# Substitutions in a Nanobody Against a YCII-Related Domain Protein

The target was a YCII-related domain-containing protein from Nocardioides.

Target sequence, residues numbered sequentially: MNFLLLLGGPDHHDRWDALSKDERDQAHADFIAFEKALVERGTRLAGDAVGRPETARTIHTDGTVTEGPFAESVEQLGGFILIDVPTIDDATELADLLPKRFATEIRPCLEVKLS

Starting nanobody, also numbered sequentially: QVQLVESGGGLVQAGGSLRLSCAVSGRTDAIAALGWFRQAPGKEREFVAGIKTKDGSSYVADSAKGRFTISRDNAKNSVYLQMDSLKPEDTALYYCAAQLPNFIGDIARESDYAYWGQGTQVTVSS

This is the structural model for those sequences.
């Protein structure tokens, strides 16, 4: 099953930029531990870090375009990982390896076919 | 579940050349970059050269720039380090290593490498 992992939290990019060297090194180690465990239990399909909220553009349902993300929130998106693992419990166990400084949302994909 | 096996080390005179090979097996589809590191006796392990699997971009440490070349053979799942104009200071145990994807990864950062070979010795006599 495919699961979308959304990593972020309050003031994500500012908090990330403020990390000490030791804190950044620990986050690197946590990402490596996650990827090693994922290699053993499933497949990484895609993933990337995303830019600060002000770099976004939103096309609203009325067709207007604004700068910024489509939802006002204290929680900011910092990155995503798309994974293929057997169950949401497997996805949750893997996501628990990610840096504890981030909130991680685990969302099942519907895997819609266009035929 | 990635295995790395180095070969091609040995004894060579200063000014000579060696070609190191690294055979990569297992979940090779998961690898984002491959690199060579070296460790001389009593020194910390240091980055020598690396190559990204996505676009083939290569990076060489300043101490080896112009003398060492990294290349990859996708069909053989192998990475190579061509070492020319060797100096006694190049004497070290040379390691092949693999990075998994990392949002904030640095091809020269030792701690971003998840899998390591056992190393191959290169000795450069004066």
């Amino acid at each position: 099953m495919n699961f979308l992992l959304l990593l972020g939290g309050p003031d994500h990019h500012d908090r990330w930029d403020a990390l000490s060297k030791d804190e950044r090194d620990q986050a690197h180690a946590d990402f490596i531990a996650f990827e090693k465990a994922l290699v053993e239990r499933g497949t990484r399909l895609a993933g990337d870090a995303v830019g600060r909220p002000e770099t976004a553009r939103t096309i609203h349902t009325d067709g207007t375009v604004t700068e910024g993300p489509f939802a006002e929130s204290v929680e900011q998106l910092g990155g995503f990982i798309l994974i293929d693992v057997p169950t949401i419990d497997d996805a949750t166990e893997l996501a628990d390896l990610l840096p504890k400084r981030f909130a991680t949302e685990i969302r099942p994909c519907l895997e819609v076919k266009l035929s | 579940q990635v295995q790395l096996v180095e070969s091609g080390g040995g004894l060579v005179q200063a000014g000579g050349s060696l070609r190191l090979s690294c055979a990569v097996s297992g979940r090779t589809d998961a690898i984002a970059a491959l690199g060579w590191f070296r460790q001389a006796p009593g020194k910390e392990r240091e980055f020598v050269a690396g190559i990204k699997t996505k676009d083939g971009s290569s990076y060489v440490a300043d101490s080896a720039k112009g003398r060492f070349t990294i290349s990859r053979d996708n069909a053989k799942n192998s990475v190579y380090l061509q070492m020319d104009s060797l100096k006694p200071e190049d004497t070290a145990l040379y390691y092949c290593a693999a990075q998994l994807p990392n949002f904030i990864g640095d091809i020269a950062r030792e701690s971003d490498y998840a899998y390591w070979g056992q190393g191959t010795q290169v000795t450069v006599s004066s």

Every structure and every outcome below was computed by a structure prediction model, not measured, so real binding may differ.

1. The first mutant combined L100G and A114R, both in CDR3, the nanobody's third binding loop. In the starting design, Leu100 packed against Glu35, Lys36 and Val39 of the target, while Ala114 sat against Lys36. Computed binding went down sharply, and the starting design remained the current lead. The model found no reliable placement for the mutant, so its new contacts cannot be read. Glycine has no side chain to replace leucine's greasy one, and an arginine beside Lys36 would probably set two positive charges against each other. The pair was tested together, so the blame cannot be divided.

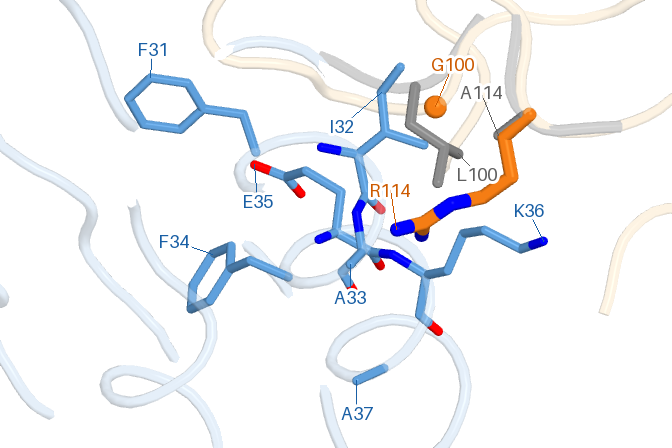
Close-up of L100G and A114R laid onto the earlier design's pose, with the old side chains in gray, the new ones in orange and the target's Phe31, Ile32, Ala33, Phe34, Glu35, Lys36 and Ala37 in blue. Only one of the repeated predictions is pictured each time, with dashes for its possible hydrogen bonds; only those that persist from model to model count as bonds in the text.

2. Next came R27L, in CDR1, with F103Y, in CDR3. The side chain of the binder's Arg27 hydrogen-bonded to the backbone of the target's Val39 and Gly42 and also packed on Val39. Phe103 was buried among Phe31, Gly47, Asp48, Ala49 and Ile81. This mutant was expected to bind far worse, and the starting design stayed in front. Again the predicted pose was too uncertain to show what replaced the old contacts. Leucine cannot make arginine's hydrogen bonds, and tyrosine brings a polar hydroxyl to a largely greasy site; either change, or both, may have done the harm.

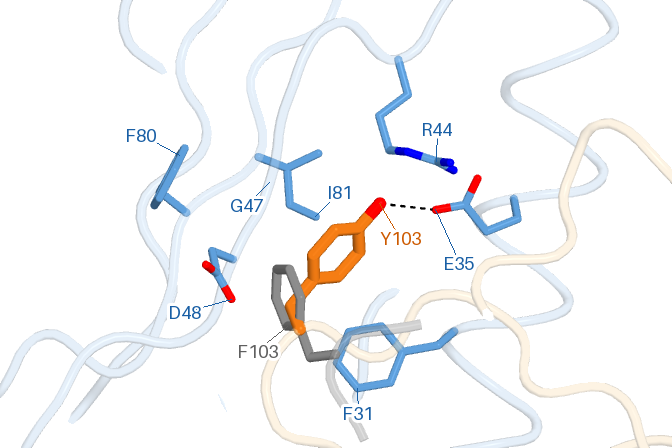
Close-up of F103Y, with the target's Phe31, Glu35, Arg44, Gly47, Asp48, Phe80 and Ile81.

3. The third mutant carried a single substitution, Y115D, near the end of CDR3. Tyr115 lay against the target's Lys36. The change was predicted to hurt badly, and it was not kept. No trustworthy pose emerged. On charge alone, aspartate might have seemed a good partner for a lysine, so the result suggests that tyrosine's broad aromatic surface mattered more here than an opposite charge would have.

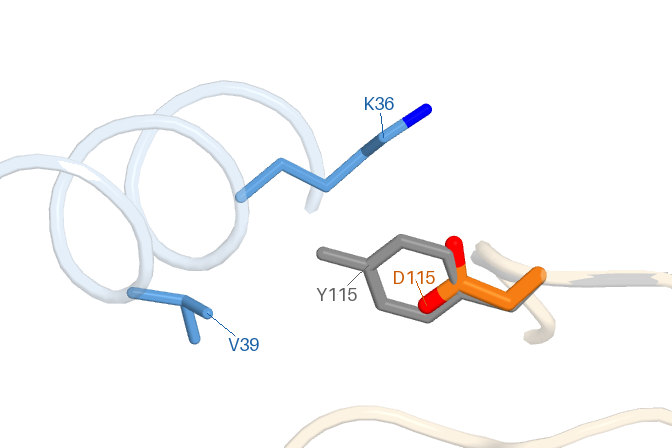
Close-up of Y115D laid onto the earlier design's pose, with the target's Lys36 and Val39.

4. Two more CDR3 positions changed together in N102I and R109L. Asn102 only grazed His28, Phe31 and Ile32 of the target, whereas Arg109 packed on His28. Computed binding went up clearly, and this mutant became the current lead. Ile102 now packed on Phe31, while Leu109 had no lasting contact with the target. Elsewhere, Phe103 let go of Gly47 and Ile104 no longer packed on His28. The likely gain was a greasy side chain in place of a polar one beside Phe31, though the two substitutions were never separated.

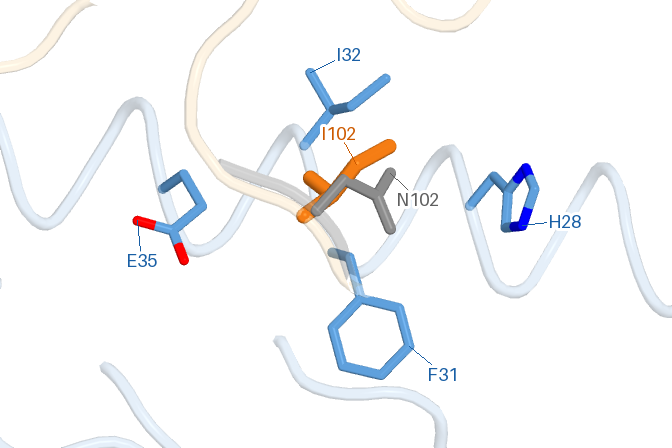
Close-up of N102I, with the target's His28, Phe31, Ile32 and Glu35.

5. On that new background, L100G, F103Y, S111K and D112S were introduced at once. Leu100 still packed on Glu35, Lys36 and Val39, and Phe103 on Phe31, Asp48, Ala49 and Ile81. Ser111 scarcely met Ile32, and Asp112 hydrogen-bonded to His28. The combination was expected to weaken binding severely, and the lead did not change. The model could not place it with confidence. It gave up leucine's greasy bulk and aspartate's negative charge in one step, which may explain the drop, but four simultaneous changes leave no way to rank the losses.

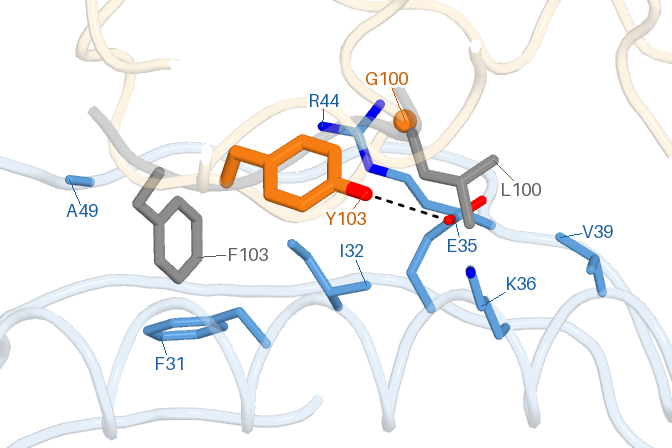
Close-up of L100G and F103Y, with the target's Phe31, Ile32, Glu35, Lys36, Val39, Arg44 and Ala49.

6. I102Y then altered the newly installed isoleucine, which packed on the target's Phe31. A tyrosine could in principle meet that ring with a ring of its own. The model expected a large loss instead, and Ile102 was retained. With no dependable pose, the cause stays open; tyrosine is both bigger and more polar than isoleucine, and the space beside Phe31 may not have accommodated it.

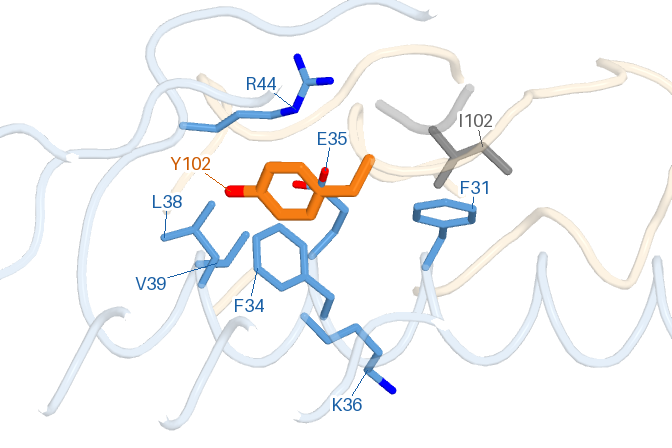
Close-up of I102Y laid onto the earlier design's pose, with the target's Phe31, Phe34, Glu35, Lys36, Leu38, Val39 and Arg44.

7. Another four-part mutant joined R27F, F103I, S111L and Y115W. The old residues were Arg27, bonded to the backbone of Val39 and Gly42; Phe103, packed on Phe31, Asp48, Ala49 and Ile81; Ser111, just brushing Ile32; and Tyr115, against Lys36. Predicted binding fell steeply, so none of the four was carried forward. Their new contacts could not be assigned. Phenylalanine cannot replace arginine's hydrogen bonds, and isoleucine lacks the flat ring of Phe103, but which loss counted most is unknown.

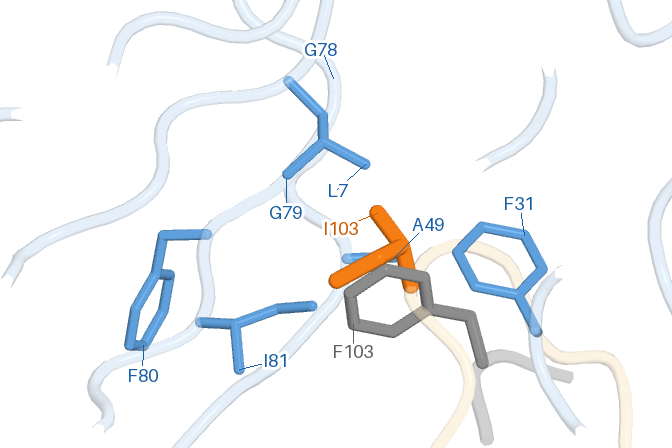
Close-up of F103I, with the target's Leu7, Phe31, Ala49, Gly78, Gly79, Phe80 and Ile81.

8. F103Y was now tried alone. It kept the aromatic ring of Phe103, which packed on Phe31, Asp48, Ala49 and Ile81, and added one hydroxyl. That was predicted to be a heavily damaging change, and the current lead stood. This time the pose could be read. Tyr103 packed on the target's Leu7, Phe31, Ala49, Gly78, Gly79 and Phe102, and it hydrogen-bonded to His12 and to the backbone of Gly78. Yet Gln1 lost its packing on Glu40, Leu100 on Val39, and Ala114 on Lys36. The new contacts, numerous as they were, probably came at the expense of the rest of the interface.

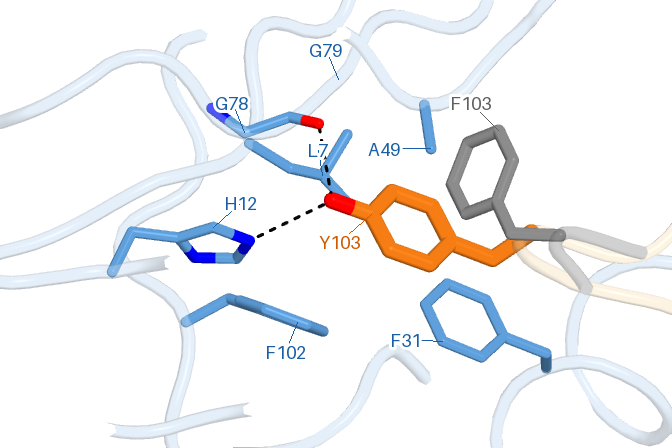
Close-up of F103Y, with the target's Leu7, His12, Phe31, Ala49, Gly78, Gly79 and Phe102.

9. L100G, P101V, I102E and D112N followed as a set. Leu100 packed on Glu35, Lys36 and Val39, Pro101 on Arg44, and Ile102 on Phe31, while Asp112 hydrogen-bonded to His28. The mutant was expected to bind much more weakly than the lead, which was left unaltered. No firm pose was available to show the new contacts. A charged glutamate is a poor substitute for isoleucine against Phe31, a plausible part of the failure, though the other three changes could each have contributed.

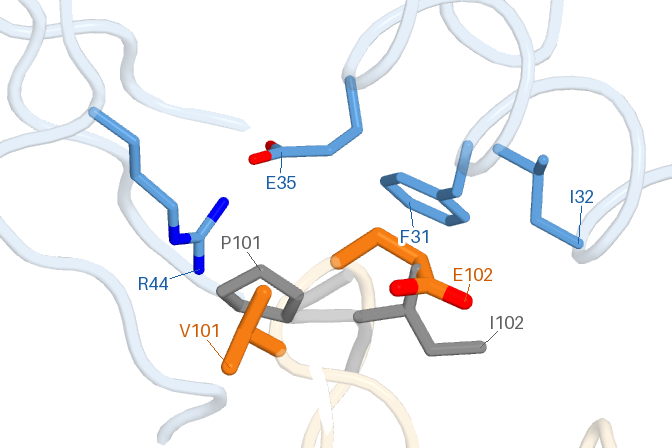
Close-up of P101V and I102E, with the target's Phe31, Ile32, Glu35 and Arg44.

10. The following mutant held G56S, in CDR2, together with P101V, S111E and D112N in CDR3. Gly56 had no steady contact with the target. Pro101 packed on Arg44, Ser111 barely reached Ile32, and Asp112 hydrogen-bonded to His28. Computed binding went down by a wide margin, and all four substitutions were dropped. The interface could not be modelled confidently. Replacing aspartate with neutral asparagine removed a negative charge near His28, which may have cost something, but the mutant does not isolate that effect.

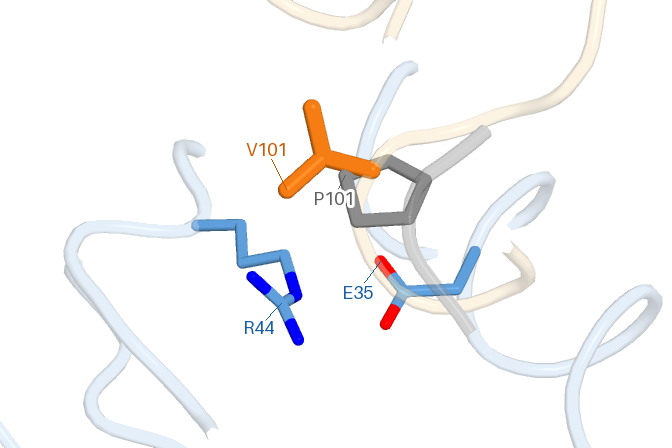
Close-up of P101V laid onto the earlier design's pose, with the target's Glu35 and Arg44.

11. P101Y tested the proline by itself. Pro101 is small and rigid, and it packed on the target's Arg44. Putting a tyrosine there was expected to hurt binding greatly, so the proline stayed. Without a clear pose the contacts offer no explanation. One reasonable inference is that the much larger side chain did not fit where proline had sat.

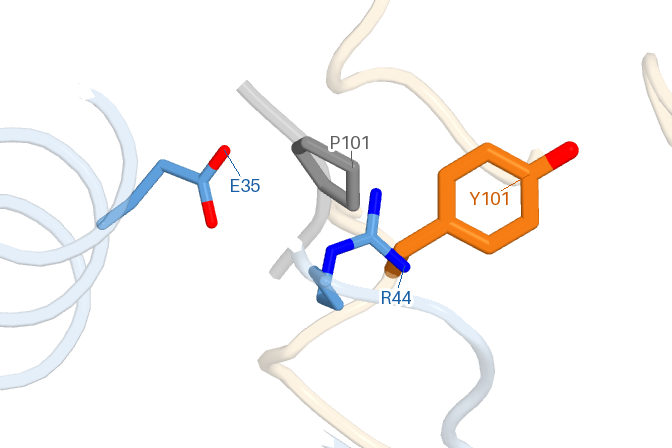
Close-up of P101Y, with the target's Glu35 and Arg44.

12. R27S and P101N were paired next. Arg27 hydrogen-bonded to the backbone of Val39 and Gly42 and packed on Val39, and Pro101 packed on Arg44. The pair was predicted to hurt, though less drastically than the mutants before it that had failed, and the lead held its place. Asn101 gained a hydrogen bond to Arg44, but Ser27 had no steady contact and the whole pose shifted. Phe103 picked up His28 and Ile32, and Gln1 moved onto Val39, losing its backbone hydrogen bond to Glu40 and its packing there; Leu100 came away from Lys36. Serine is probably too short to do arginine's work, but the two changes were not separated.

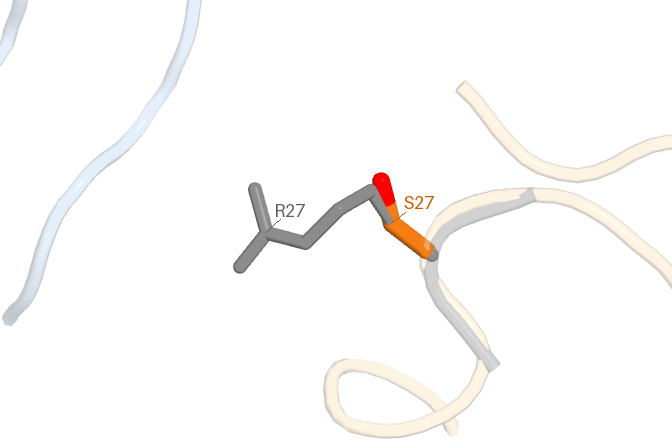
Close-up of R27S with the old binder laid onto the new pose, where no target residue is close enough to be drawn.

13. I104F changed one greasy CDR3 residue for another. Ile104 was only just touching the target's Trp16 and His28. The substitution was expected to help, by a clear margin, and the mutant became the current lead. Phe104 packed on Trp16 and Ala49. A larger aromatic side chain probably filled this part of the interface better and suited Trp16, itself aromatic.

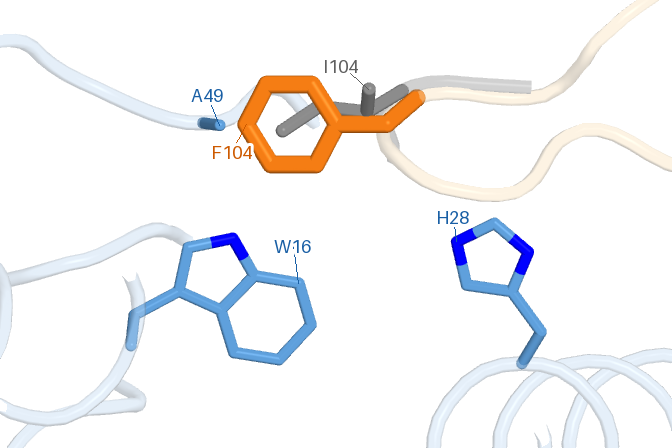
Close-up of I104F, with the target's Trp16, His28 and Ala49.

14. S58T, in CDR2, added a single methyl group at a position where Ser58 had no steady contact with the target. Computed binding was essentially unchanged, and the substitution was not adopted. Thr58 made no steady contact either, which is consistent with so small an effect.

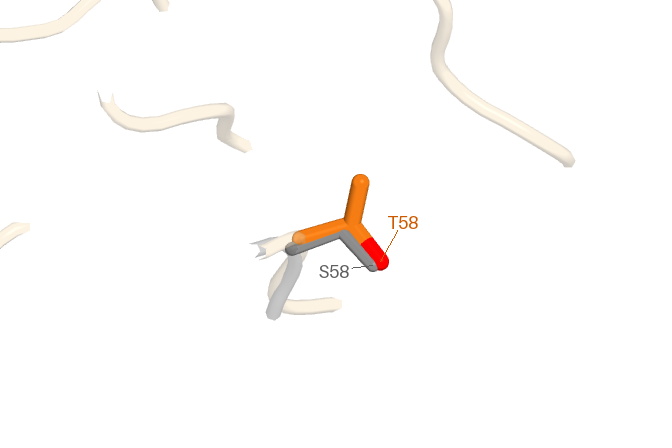
Close-up of S58T, where no target residue is close enough to be drawn.

15. L100G now appeared without companions. Leu100 packed on Glu35, Lys36 and Val39, and glycine would leave that surface without a side chain. The model predicted a severe loss, and Leu100 was kept. Although the pose was unreliable, the single change ties the loss to this position: leucine's greasy bulk very likely matters here.

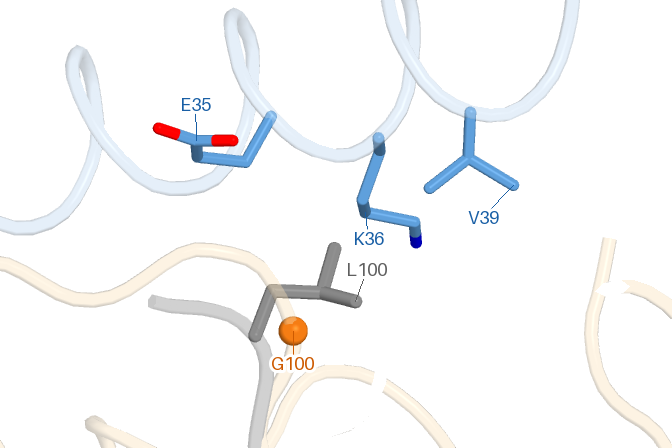
Close-up of L100G laid onto the earlier design's pose, with the target's Glu35, Lys36 and Val39.

16. R27W and F104Q came as a pair. Arg27 held the backbone of Val39 and Gly42 and packed on Val39; Phe104, recently introduced, packed on Trp16 and Ala49. Binding was expected to suffer greatly, and both original residues remained in the lead. No new contacts could be assigned with confidence. Polar glutamine is a weak replacement for an aromatic ring beside Trp16, and tryptophan lacks arginine's charge, so either substitution could account for the loss.

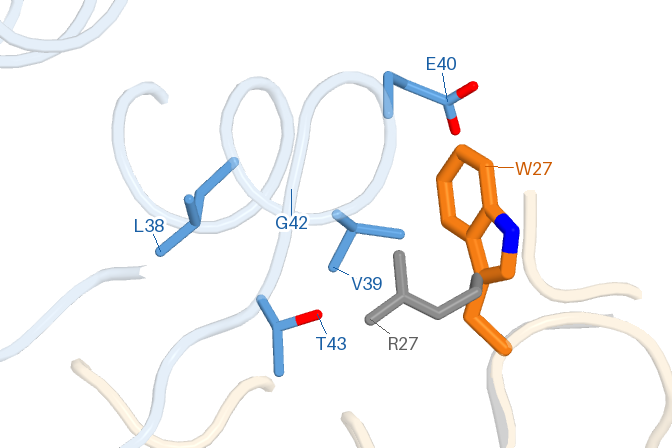
Close-up of R27W laid onto the earlier design's pose, with the target's Leu38, Val39, Glu40, Gly42 and Thr43.

17. S58T returned, joined by A108V, S111R and Y113Q in CDR3. Ser58, Ala108 and Tyr113 had no steady contact with the target, and Ser111 merely skimmed Ile32. Computed binding went up plainly, and all four substitutions passed into the current lead. Arg111 formed a salt bridge with Asp25 and packed on Asp25 and His28. Gln113 just touched Ile32, while Thr58 and Val108 still made no steady contact. The attraction between arginine and aspartate is the most visible candidate for the gain, but the other three changes came with it.

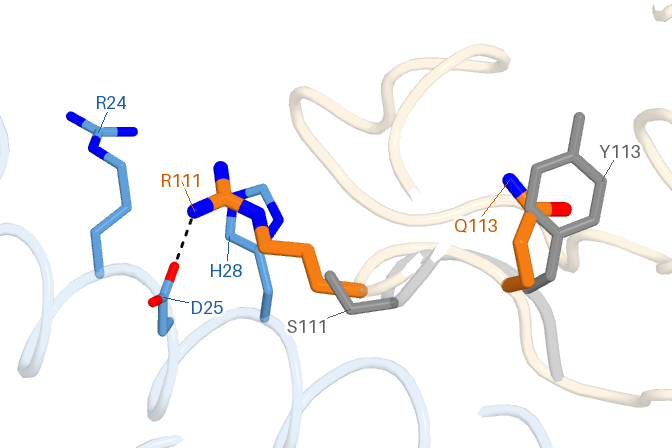
Close-up of S111R and Y113Q, with the target's Arg24, Asp25 and His28.

18. D112N and A114S altered two residues near the new arginine. Asp112 hydrogen-bonded to His28, and Ala114 packed on Lys36 while its backbone hydrogen-bonded to the same residue. The pair was predicted to be strongly harmful, and neither change was accepted. Asn112 packed on Ile32 instead of bonding to His28. Ser114 kept the backbone hydrogen bond but not the packing. Phe104 gained Phe31, yet Arg111 lost its salt bridge and all its packing on Asp25 and His28. Losing aspartate's negative charge may have disturbed this polar patch, although the serine could have played a part.

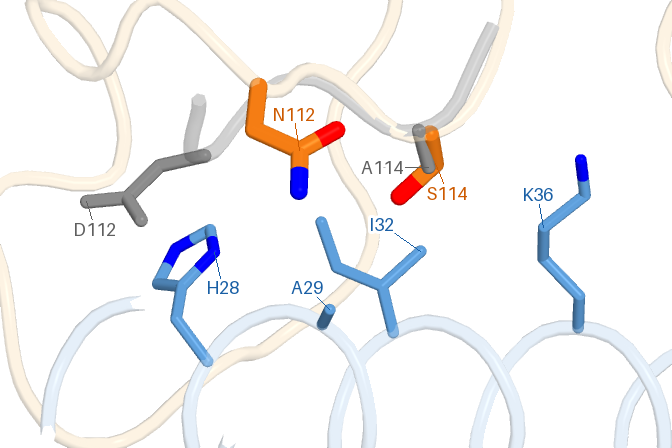
Close-up of D112N and A114S, with the target's His28, Ala29, Ile32 and Lys36.

The overall best design was therefore the mutant from trial 17, carrying S58T, N102I, I104F, A108V, R109L, S111R and Y113Q. It was predicted to bind far better than the starting nanobody, with a confidently modelled interface.

Sequence of the best design: QVQLVESGGGLVQAGGSLRLSCAVSGRTDAIAALGWFRQAPGKEREFVAGIKTKDGSTYVADSAKGRFTISRDNAKNSVYLQMDSLKPEDTALYYCAAQLPIFFGDIVLERDQAYWGQGTQVTVSS

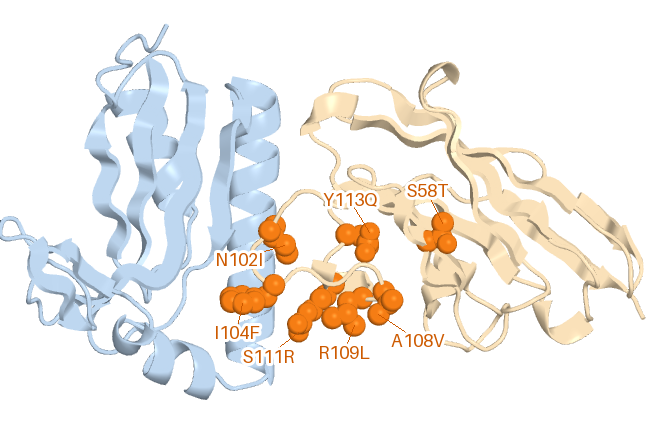
The whole final complex, with the target in pale blue, the binder in pale orange and the side chains that differ from the start as orange spheres.

What the predictions favor for this target is a CDR3 with a greasy center and charged or polar contacts around it. Leucine at 100 covers Glu35, Lys36 and Val39, and removing it alone was costly. Isoleucine at 102 suits Phe31; tyrosine alone failed there, and glutamate failed in company. Position 103 calls for phenylalanine, since a lone added hydroxyl was harmful even with new hydrogen bonds. Position 104 favors phenylalanine against Trp16 and Ala49.

Around that center, aspartate at 112 is worth keeping for His28, though every replacement was tested alongside other changes. Arginine at 111 pairs with Asp25, but its benefit was not isolated, and lysine there failed within a larger set. Arginine at 27 holds the backbone of Val39 and Gly42; all its replacements fared worse, always in combination. Tyrosine at 115 should stay against Lys36, as aspartate alone was damaging. Proline at 101 is best left in place, and tyrosine there is best avoided. A small alanine at 114 also looks sensible, with less certainty.

Position 58 tolerated a small change without visible effect. The broader lesson is to judge a substitution by the whole interface: Tyr103 gained many contacts of its own and was still predicted to bind far worse.